Side-chain replacements in a minibinder against dUTP diphosphatase

The starting design is a helical minibinder of 94 residues that rests its third and fourth helices against dUTP diphosphatase from the Terrabacteria group. All structures here are computed, and the effect of each sequence change is inferred from a predicted interface rather than measured.

Target sequence: MRGFEKAKDYEELNIELPKRGTRRSAGYDFALIEETIIPAGKIVWGKTGLKAYMTDDEVLFIYPRSSLARKRGLMLSNNVGVVDSDYYGNPDNDGHIMISLYNFTDKEVVLPKGERVAQGIFQKYLIVTDEEEILKERLGGFGSTGN

Starting design: SMSRRERLQQRMIELLQQMIDIFLERLDLSEEERRGLEEMRAILEYAAENPGADQEVQFALNHVQQVMVDNNDKIKKEDRRRLAPLMIQLAEAS

Predicted structure:
Amino acid sequence: MRGFEKAKDYEELNIELPKRGTRRSAGYDFALIEETIIPAGKIVWGKTGLKAYMTDDEVLFIYPRSSLARKRGLMLSNNVGVVDSDYYGNPDNDGHIMISLYNFTDKEVVLPKGERVAQGIFQKYLIVTDEEEILKERLGGFGSTGN
Amino acid sequence: SMSRRERLQQRMIELLQQMIDIFLERLDLSEEERRGLEEMRAILEYAAENPGADQEVQFALNHVQQVMVDNNDKIKKEDRRRLAPLMIQLAEAS
Repeated sequence: MRGFEKAKDYEELNIELPKRGTRRSAGYDFALIEETIIPAGKIVWGKTGLKAYMTDDEVLFIYPRSSLARKRGLMLSNNVGVVDSDYYGNPDNDGHIMISLYNFTDKEVVLPKGERVAQGIFQKYLIVTDEEEILKERLGGFGSTGN
Repeated sequence: SMSRRERLQQRMIELLQQMIDIFLERLDLSEEERRGLEEMRAILEYAAENPGADQEVQFALNHVQQVMVDNNDKIKKEDRRRLAPLMIQLAEAS
């Protein structure tokens, strides 16, 4: 199944789980859990306090909200974020989803706590049809002996 | 006469052309980056004469945004002052 949870370090915070704008829209809105200051020409990672779980054949794509550039002069530095299913519970950060905010203007931007900056869409994805054969070749060819 | 959508698309083309010109003039670009921008310029010239070229304009927009990010640390404050309003106007036109 799929959904959102608070990342471990943020369980004490009162974080509202992402919602869609309407019952038929695809995107779940992500809000910042704290005031976030992005200096002119800098990239800052905004905290959501959330992680996502999904089935192995699914991915969560992160897109900017359309108002982000227009109203704030910000964009996502990675254009589209990719959250893989195995990022959940990542040993380094528990799978914490952060938003890469690039300030392309010459003035500081201050985003208040609760500002919605991105939206996530779950999608199924496909893999190459011969993936099992490719993996066997990589493991059996020379990688299985240690290099 | 042109529709409102067609007028917004032409506005996007003009803004993208201005950004490309600034990049080519002001940024210390690799040969590959310069060639890519020249290709986007040609695509936008085609799109300006072909109202159905929505995907071409979107492709050029994505490319220009990527150039901005990729070269961010080389963009002088003076050039950022020129580029930022164009980026905002592109967002308003999209």

Helix 3 of the binder lies across strands of the target. Its Q65 touches target M75, M68 touches target Y102, and V69 meets both of these as well as target S77. Binder N72 sits against target Y102 and hydrogen-bonds to it and to the backbone of target G41.

Helix 4 runs past the target loop carrying F104, T105 and D106. Binder R80 lies along these residues and target G41, with hydrogen bonds to target Y102 and the F104 backbone, while binder R81 forms a salt bridge with target D106. Binder A84, M87 and I88 gather around target F104, with A84 also touching T105. Farther along, binder A91 meets A69 and R70 in a target helix, and binder E92 rests against the same arginine. This design is the first incumbent, the best so far, from which a candidate is made and against which it is judged.

The first candidate carries Q65L and R81D. Following these replacements, the complex shows severely impaired predicted binding, and the binder has no reliable placement. Leucine is a reasonable neighbor for target M75, but aspartate turns the salt bridge with target D106 into a meeting of like charges. Repulsion is a plausible cause, although the two effects cannot be separated.

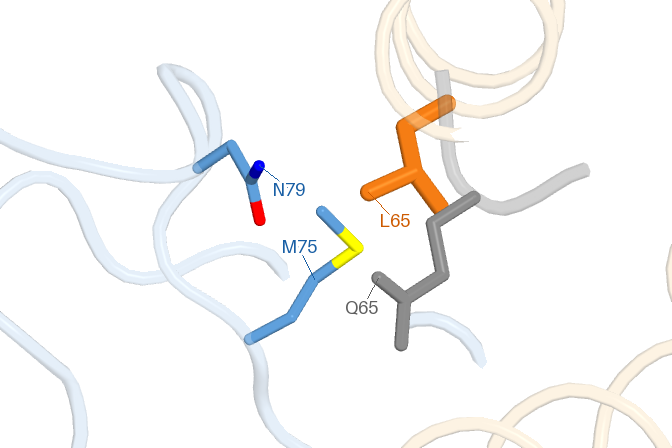
Binder Q65L beside target M75 and N79, with the old side chain in gray, the new one in orange and target residues in blue. Throughout, dashed lines are the polar contacts of just the one model drawn; some don't hold up in repeat predictions, and the text doesn't count them.

Relative to the incumbent, A84K with M87F greatly weakens the modelled association. Both original residues touch target F104, and both replacements are bulkier. No dependable complex emerges to show the new contacts, so crowding around the target's ring is only an inference.

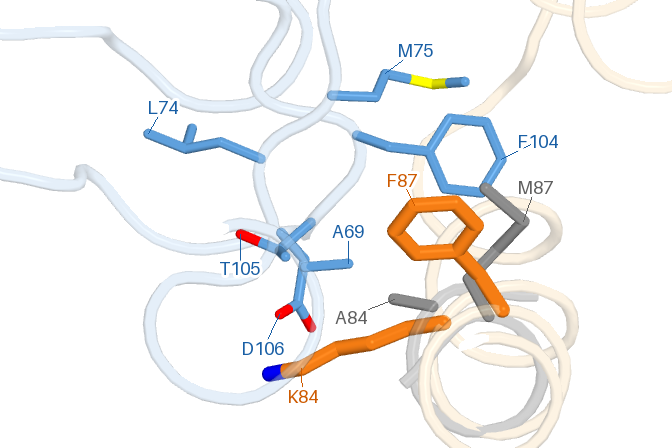
Binder A84K and M87F with target residues including M75, F104 and T105.

Predicted binding by the M87W and A91W variant trails that of the incumbent by a wide margin. A flexible methionine against target F104 and a small alanine against target A69 and R70 both become rigid indoles. The binder's position becomes uncertain, perhaps because helix 4 cannot approach closely with so much added volume.

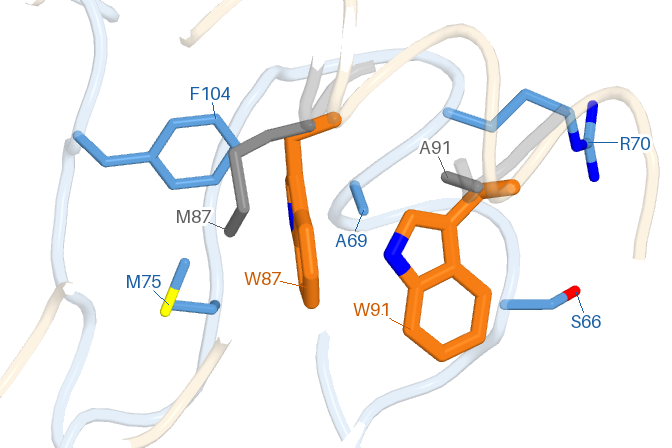
Binder M87W and A91W with target residues including A69, R70 and F104.

Computed affinity after M68L and A84Y is sharply reduced, and the model cannot settle on a bound arrangement. Leucine puts a branched side chain where methionine meets target Y102, while tyrosine needs far more room than the alanine beside target F104 and T105. Either could spoil the fit.

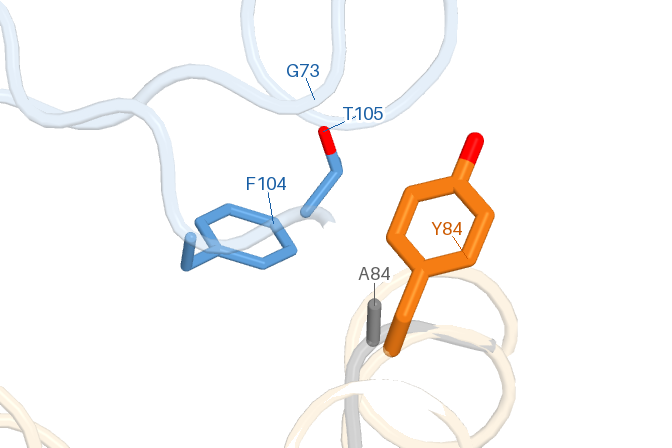
Binder A84Y near target G73, F104 and T105.

If R80K and R81L are made, the binder is expected to bind far worse. Lysine retains the charge of R80 but lacks the flat guanidinium group, which suits bonding to target Y102 and the F104 backbone at once. Leucine cannot form the salt bridge with target D106. There is no trustworthy structure of this candidate, but a loss of polar anchoring at the loop would explain the result.

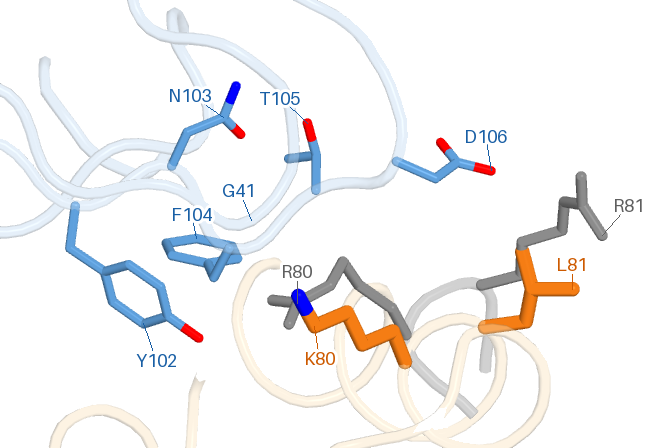
Binder R80K and R81L with target residues including Y102, F104 and D106.

Once Q65Y and R80P are made, the binder is predicted to grip much more loosely than the incumbent does. Tyrosine adds bulk beside target M75. Proline removes the arginine's reach along the target loop and, lacking a backbone amide hydrogen, may also disturb helix 4. It is the likelier culprit on chemical grounds, though the docking is too uncertain to confirm this.

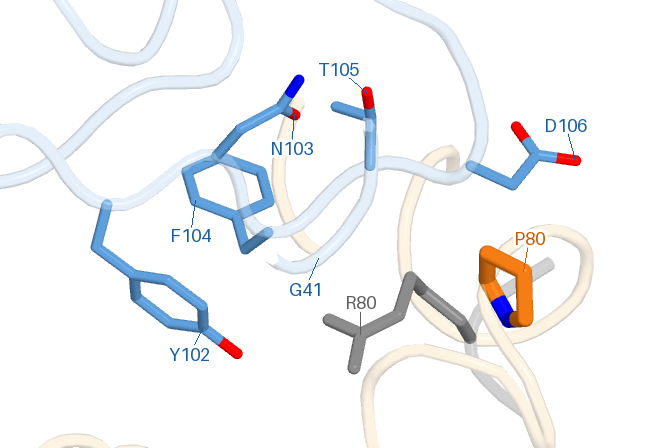
Binder R80P, laid onto the incumbent's pose, near target G41 and Y102 through D106.

Following I88L and A91D, the modelled complex shows greatly impaired binding. Leucine still touches target F104, and aspartate keeps the contacts with target A69 and R70 while adding a salt bridge to the latter. Elsewhere, however, binder R80 loses its hydrogen bond to the target F104 backbone, and binder E92 leaves target R70. The helix may be shifting to accommodate the replacements. A new salt bridge has to be weighed against what changes around it.

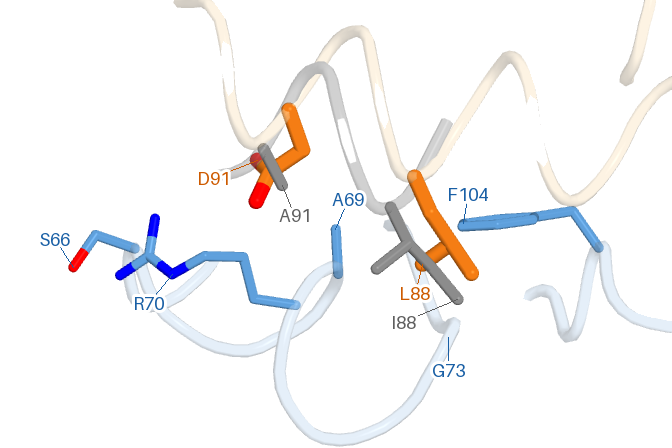
Binder I88L and A91D with target residues including A69, R70 and F104.

Relative to the incumbent, A91T with E92D weakens the predicted association. The shorter acid at position 92 gains a salt bridge with target R70, but threonine at 91 loses that arginine and touches only target A69. Binder V69 also parts from target M75, and binder R80 no longer bonds to the target F104 backbone. Again the added charge pair appears not to repay the losses.

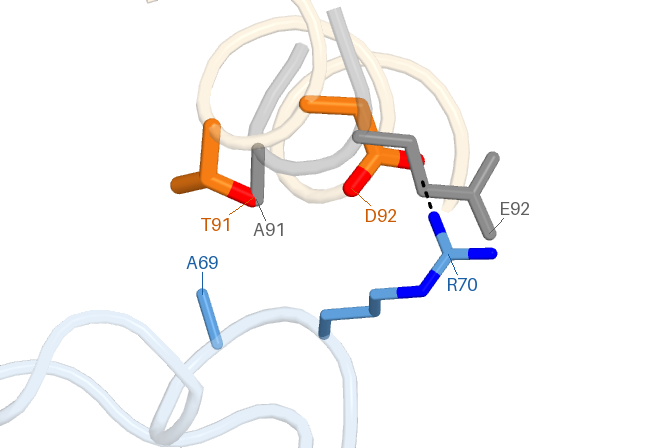
Binder A91T and E92D beside target A69 and R70.

Binding by the N72F and A84W variant is computed to fall far behind that of the incumbent. Phenylalanine cannot make the asparagine's hydrogen bonds to target G41 and Y102, and tryptophan puts the largest side chain where a methyl group meets target F104 and T105. Lost bonding, crowding or both could be why no convincing complex forms.

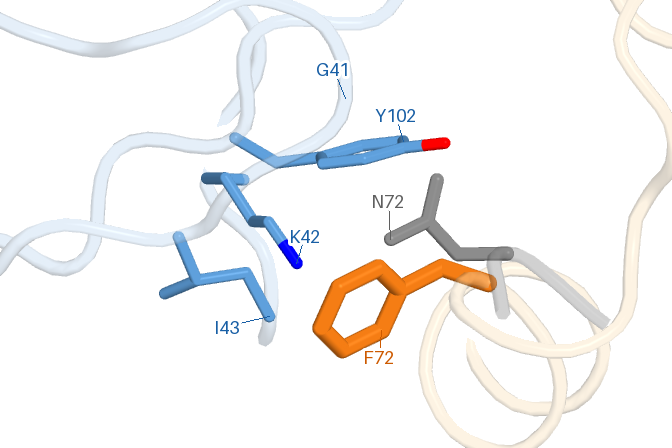
Binder N72F near target G41, K42, I43 and Y102.

Predicted affinity after V69A and R81S is much reduced. The new alanine keeps the contact with target Y102 but no longer reaches target M75 or S77. Serine hydrogen-bonds to target D106, in place of the arginine's packing and salt bridge. Shortening these side chains seems to leave too sparse an interface on both helices.

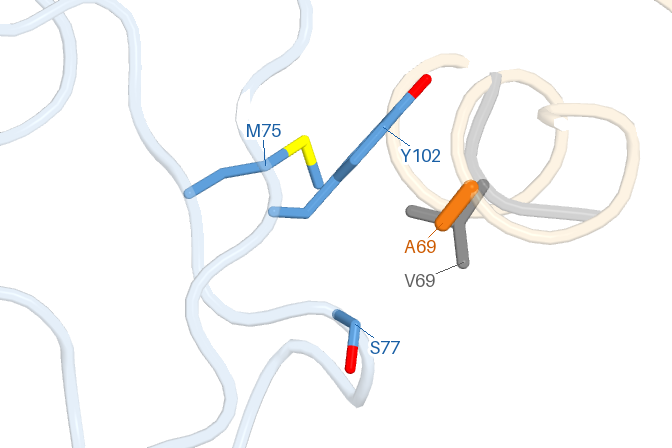
Binder V69A beside target M75, S77 and Y102.

If A84T and E92D are made, the binder is predicted to bind worse. Threonine stays against target T105 but exchanges packing on target F104 for a hydrogen bond to its backbone. Aspartate remains against target R70, this time without a salt bridge. The lost packing may matter, but E92D also appears in an earlier weakened candidate and could share the responsibility.

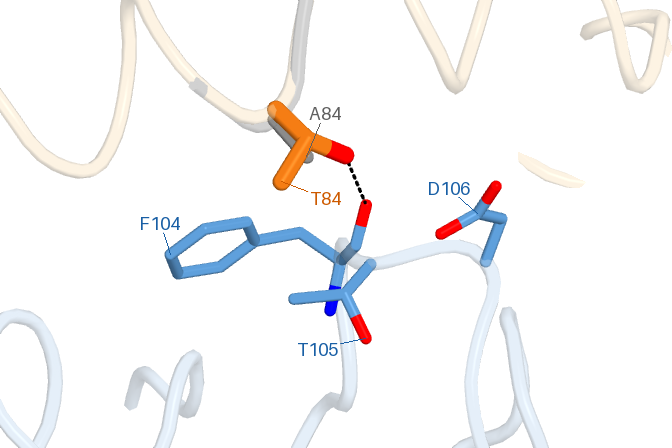
Binder A84T beside target F104, T105 and D106.

Once R80W and I88V are made, the expected grip is far looser than the incumbent's, with no well-defined position on the target. Tryptophan offers a broad surface, yet it has neither the charge nor the hydrogen-bonding pattern that arginine presents to target Y102 and the adjoining loop. Valine also trims a side chain that touches target F104, which may add to the loss.

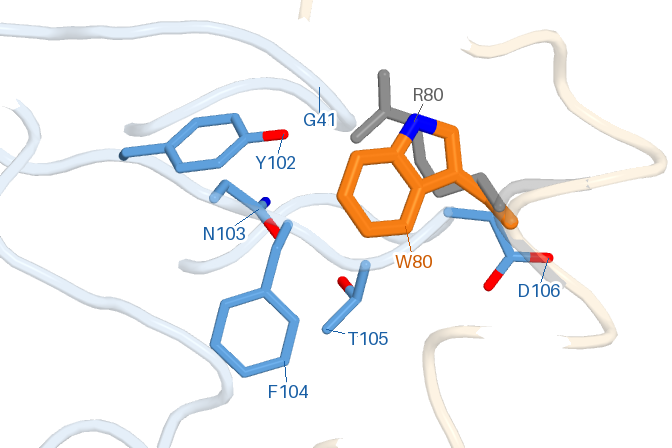
Binder R80W, superimposed on the incumbent's pose, near target G41 and Y102 through D106.

Following A84F and M87I, predicted binding is heavily impaired. Both positions originally touch target F104, and their new contacts cannot be read reliably. Isoleucine branches close to the backbone and may adapt less readily than methionine. Lysine, tyrosine, tryptophan and phenylalanine at binder position 84 have now all accompanied large losses, which suggests limited room there, although each comes with a second replacement.

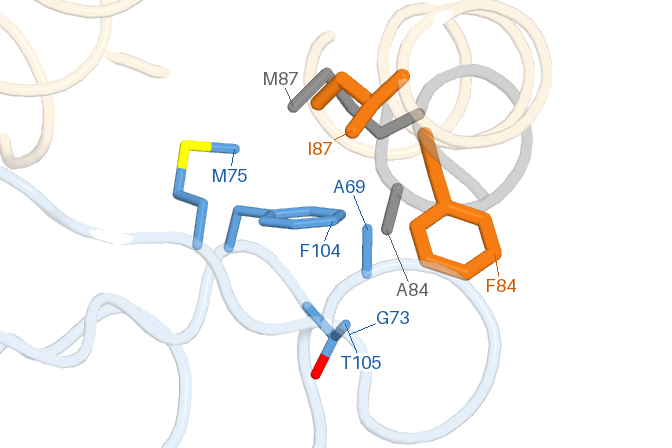
Binder A84F and M87I with target residues including M75, F104 and T105.

Relative to the incumbent, Q65E with I88V weakens the computed association. Glutamate still touches target M75 and valine still touches target F104, but binder M68 loses target Y102, and binder R80 loses its bond to the target F104 backbone. Since I88V accompanies a smaller setback here than it does with R80W, the tryptophan probably contributes to that earlier collapse.

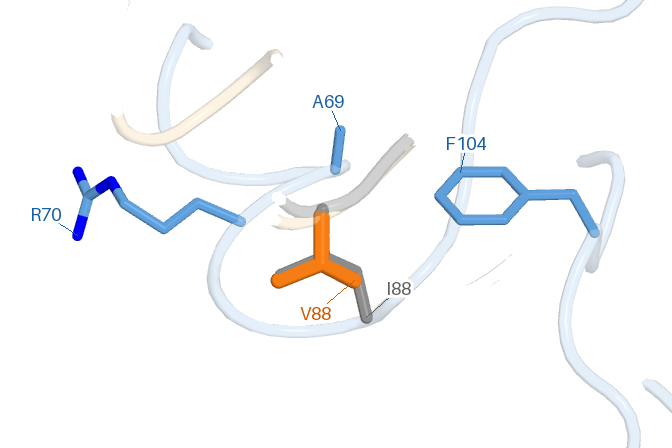
Binder I88V near target A69, R70 and F104.

Modelled binding by the V69R and A91E variant lags far behind that of the incumbent. Long, charged side chains replace compact, nonpolar ones, the first against target M75, S77 and Y102 and the second against target A69 and R70. The binder finds no secure placement, possibly because these sites are too confined to hold charged groups that prefer water.

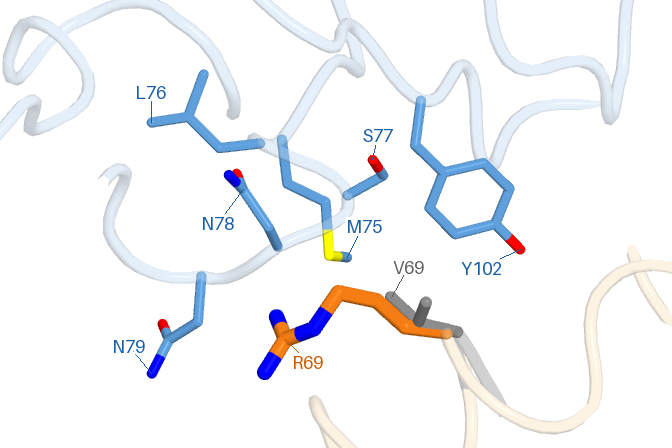
Binder V69R with target residues including M75, S77 and Y102.

Predicted affinity after Q65K and P85D is improved. Lysine touches target M75 as glutamine does, position 85 has no persistent target contact before or after, and binder V69 loses its contact with target M75. The contacts therefore do not explain the gain. Removing a proline from within helix 4 may steady the segment facing target F104, but the lysine could also contribute. This candidate becomes the incumbent, and both replacements are carried forward.

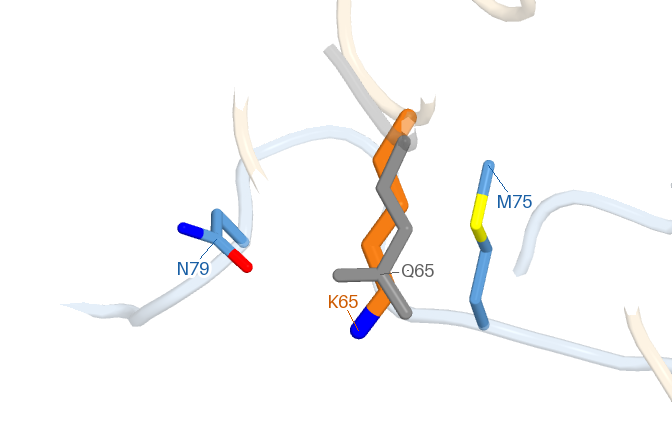
Binder Q65K beside target M75 and N79.

If M12R and N72S are added, the binder is expected to bind better than the new incumbent. Position 12, in helix 1, makes no lasting contact with the target in either form. Serine preserves the asparagine's hydrogen bonds to target Y102 and the G41 backbone, along with its packing against Y102. Nearby, the backbone of binder M68 gains a hydrogen bond to target Y102, binder D73 forms a salt bridge with target K42, and binder K77 meets target D106. The shorter serine may let the helices settle closer, although an indirect effect of M12R cannot be excluded. Both replacements are kept, and this candidate takes over as incumbent.

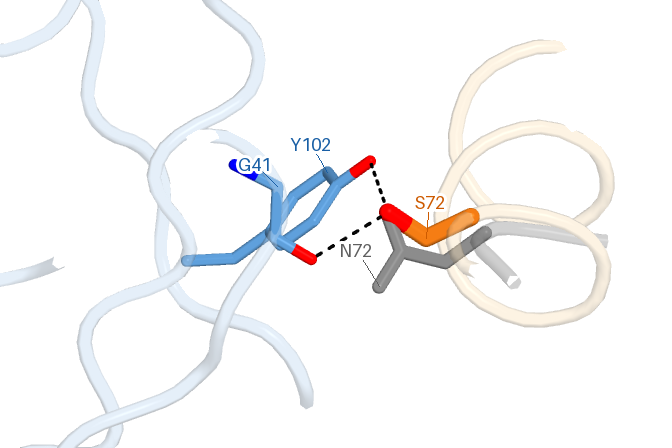
Binder N72S beside target G41 and Y102.

Once M68E and R80I are made, the binder is predicted to hold the target far more loosely than the incumbent does. In the incumbent, M68 lies against target Y102 and F104, so glutamate brings a charge to an aromatic patch. Isoleucine cannot supply the hydrogen bond from R80 to target Y102 and has less reach along target F104, T105 and D106. Either change could account for the lack of a credible complex, and neither is kept.

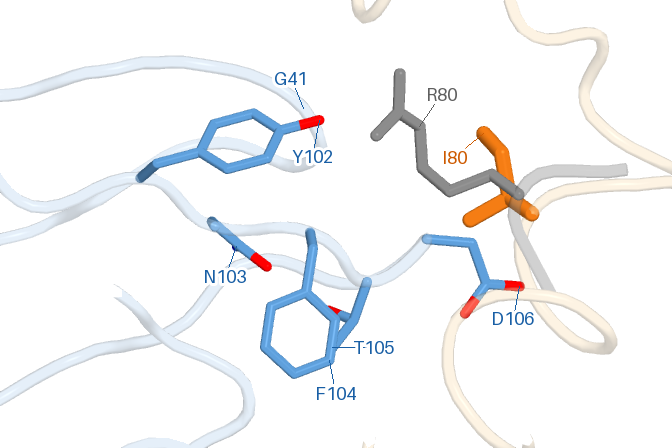
Binder R80I, laid onto the incumbent's pose, near target G41 and Y102 through D106.

The best design overall carries M12R, Q65K, N72S and P85D. Its predicted binding is far better than that of the starting design, and its interface is modelled with confidence.

Final design: SMSRRERLQQRRIELLQQMIDIFLERLDLSEEERRGLEEMRAILEYAAENPGADQEVQFALNHVKQVMVDNSDKIKKEDRRRLADLMIQLAEAS

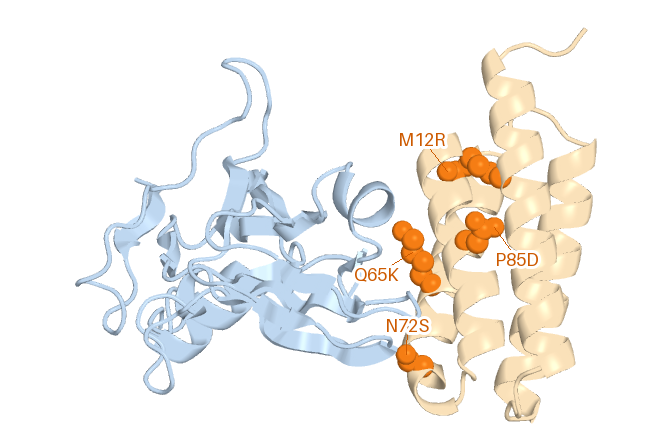
The whole final complex, with the target in pale blue, the binder in pale orange and side chains that differ from the start as orange spheres.

The predictions favor a binder that surrounds target Y102 and F104 with closely fitting nonpolar groups and secures the edges with polar ones. Because the replacements come in pairs, the preference at any single position remains an inference. On the binder, the favored nonpolar set is methionine at 68 and 87, valine at 69, isoleucine at 88 and alanine at 84 and 91. Arginine at 80 bonds to target Y102 and lies along the loop, while arginine at 81 pairs with target D106. A small hydrogen-bonding residue at binder position 72 suits target G41 and Y102, with binder D73 and K77 reaching target K42 and D106. The best design also has lysine at 65 against target M75, glutamate at 92 against target R70, and aspartate in place of proline at 85.

The predictions disfavor bulky side chains at binder positions 72, 84 and 91, charges at 68 or 69, trimming of 69 or 88, and loss of the arginine at 80 or 81. They also give no reward for a new salt bridge to target R70 when it comes with the loss of existing contacts.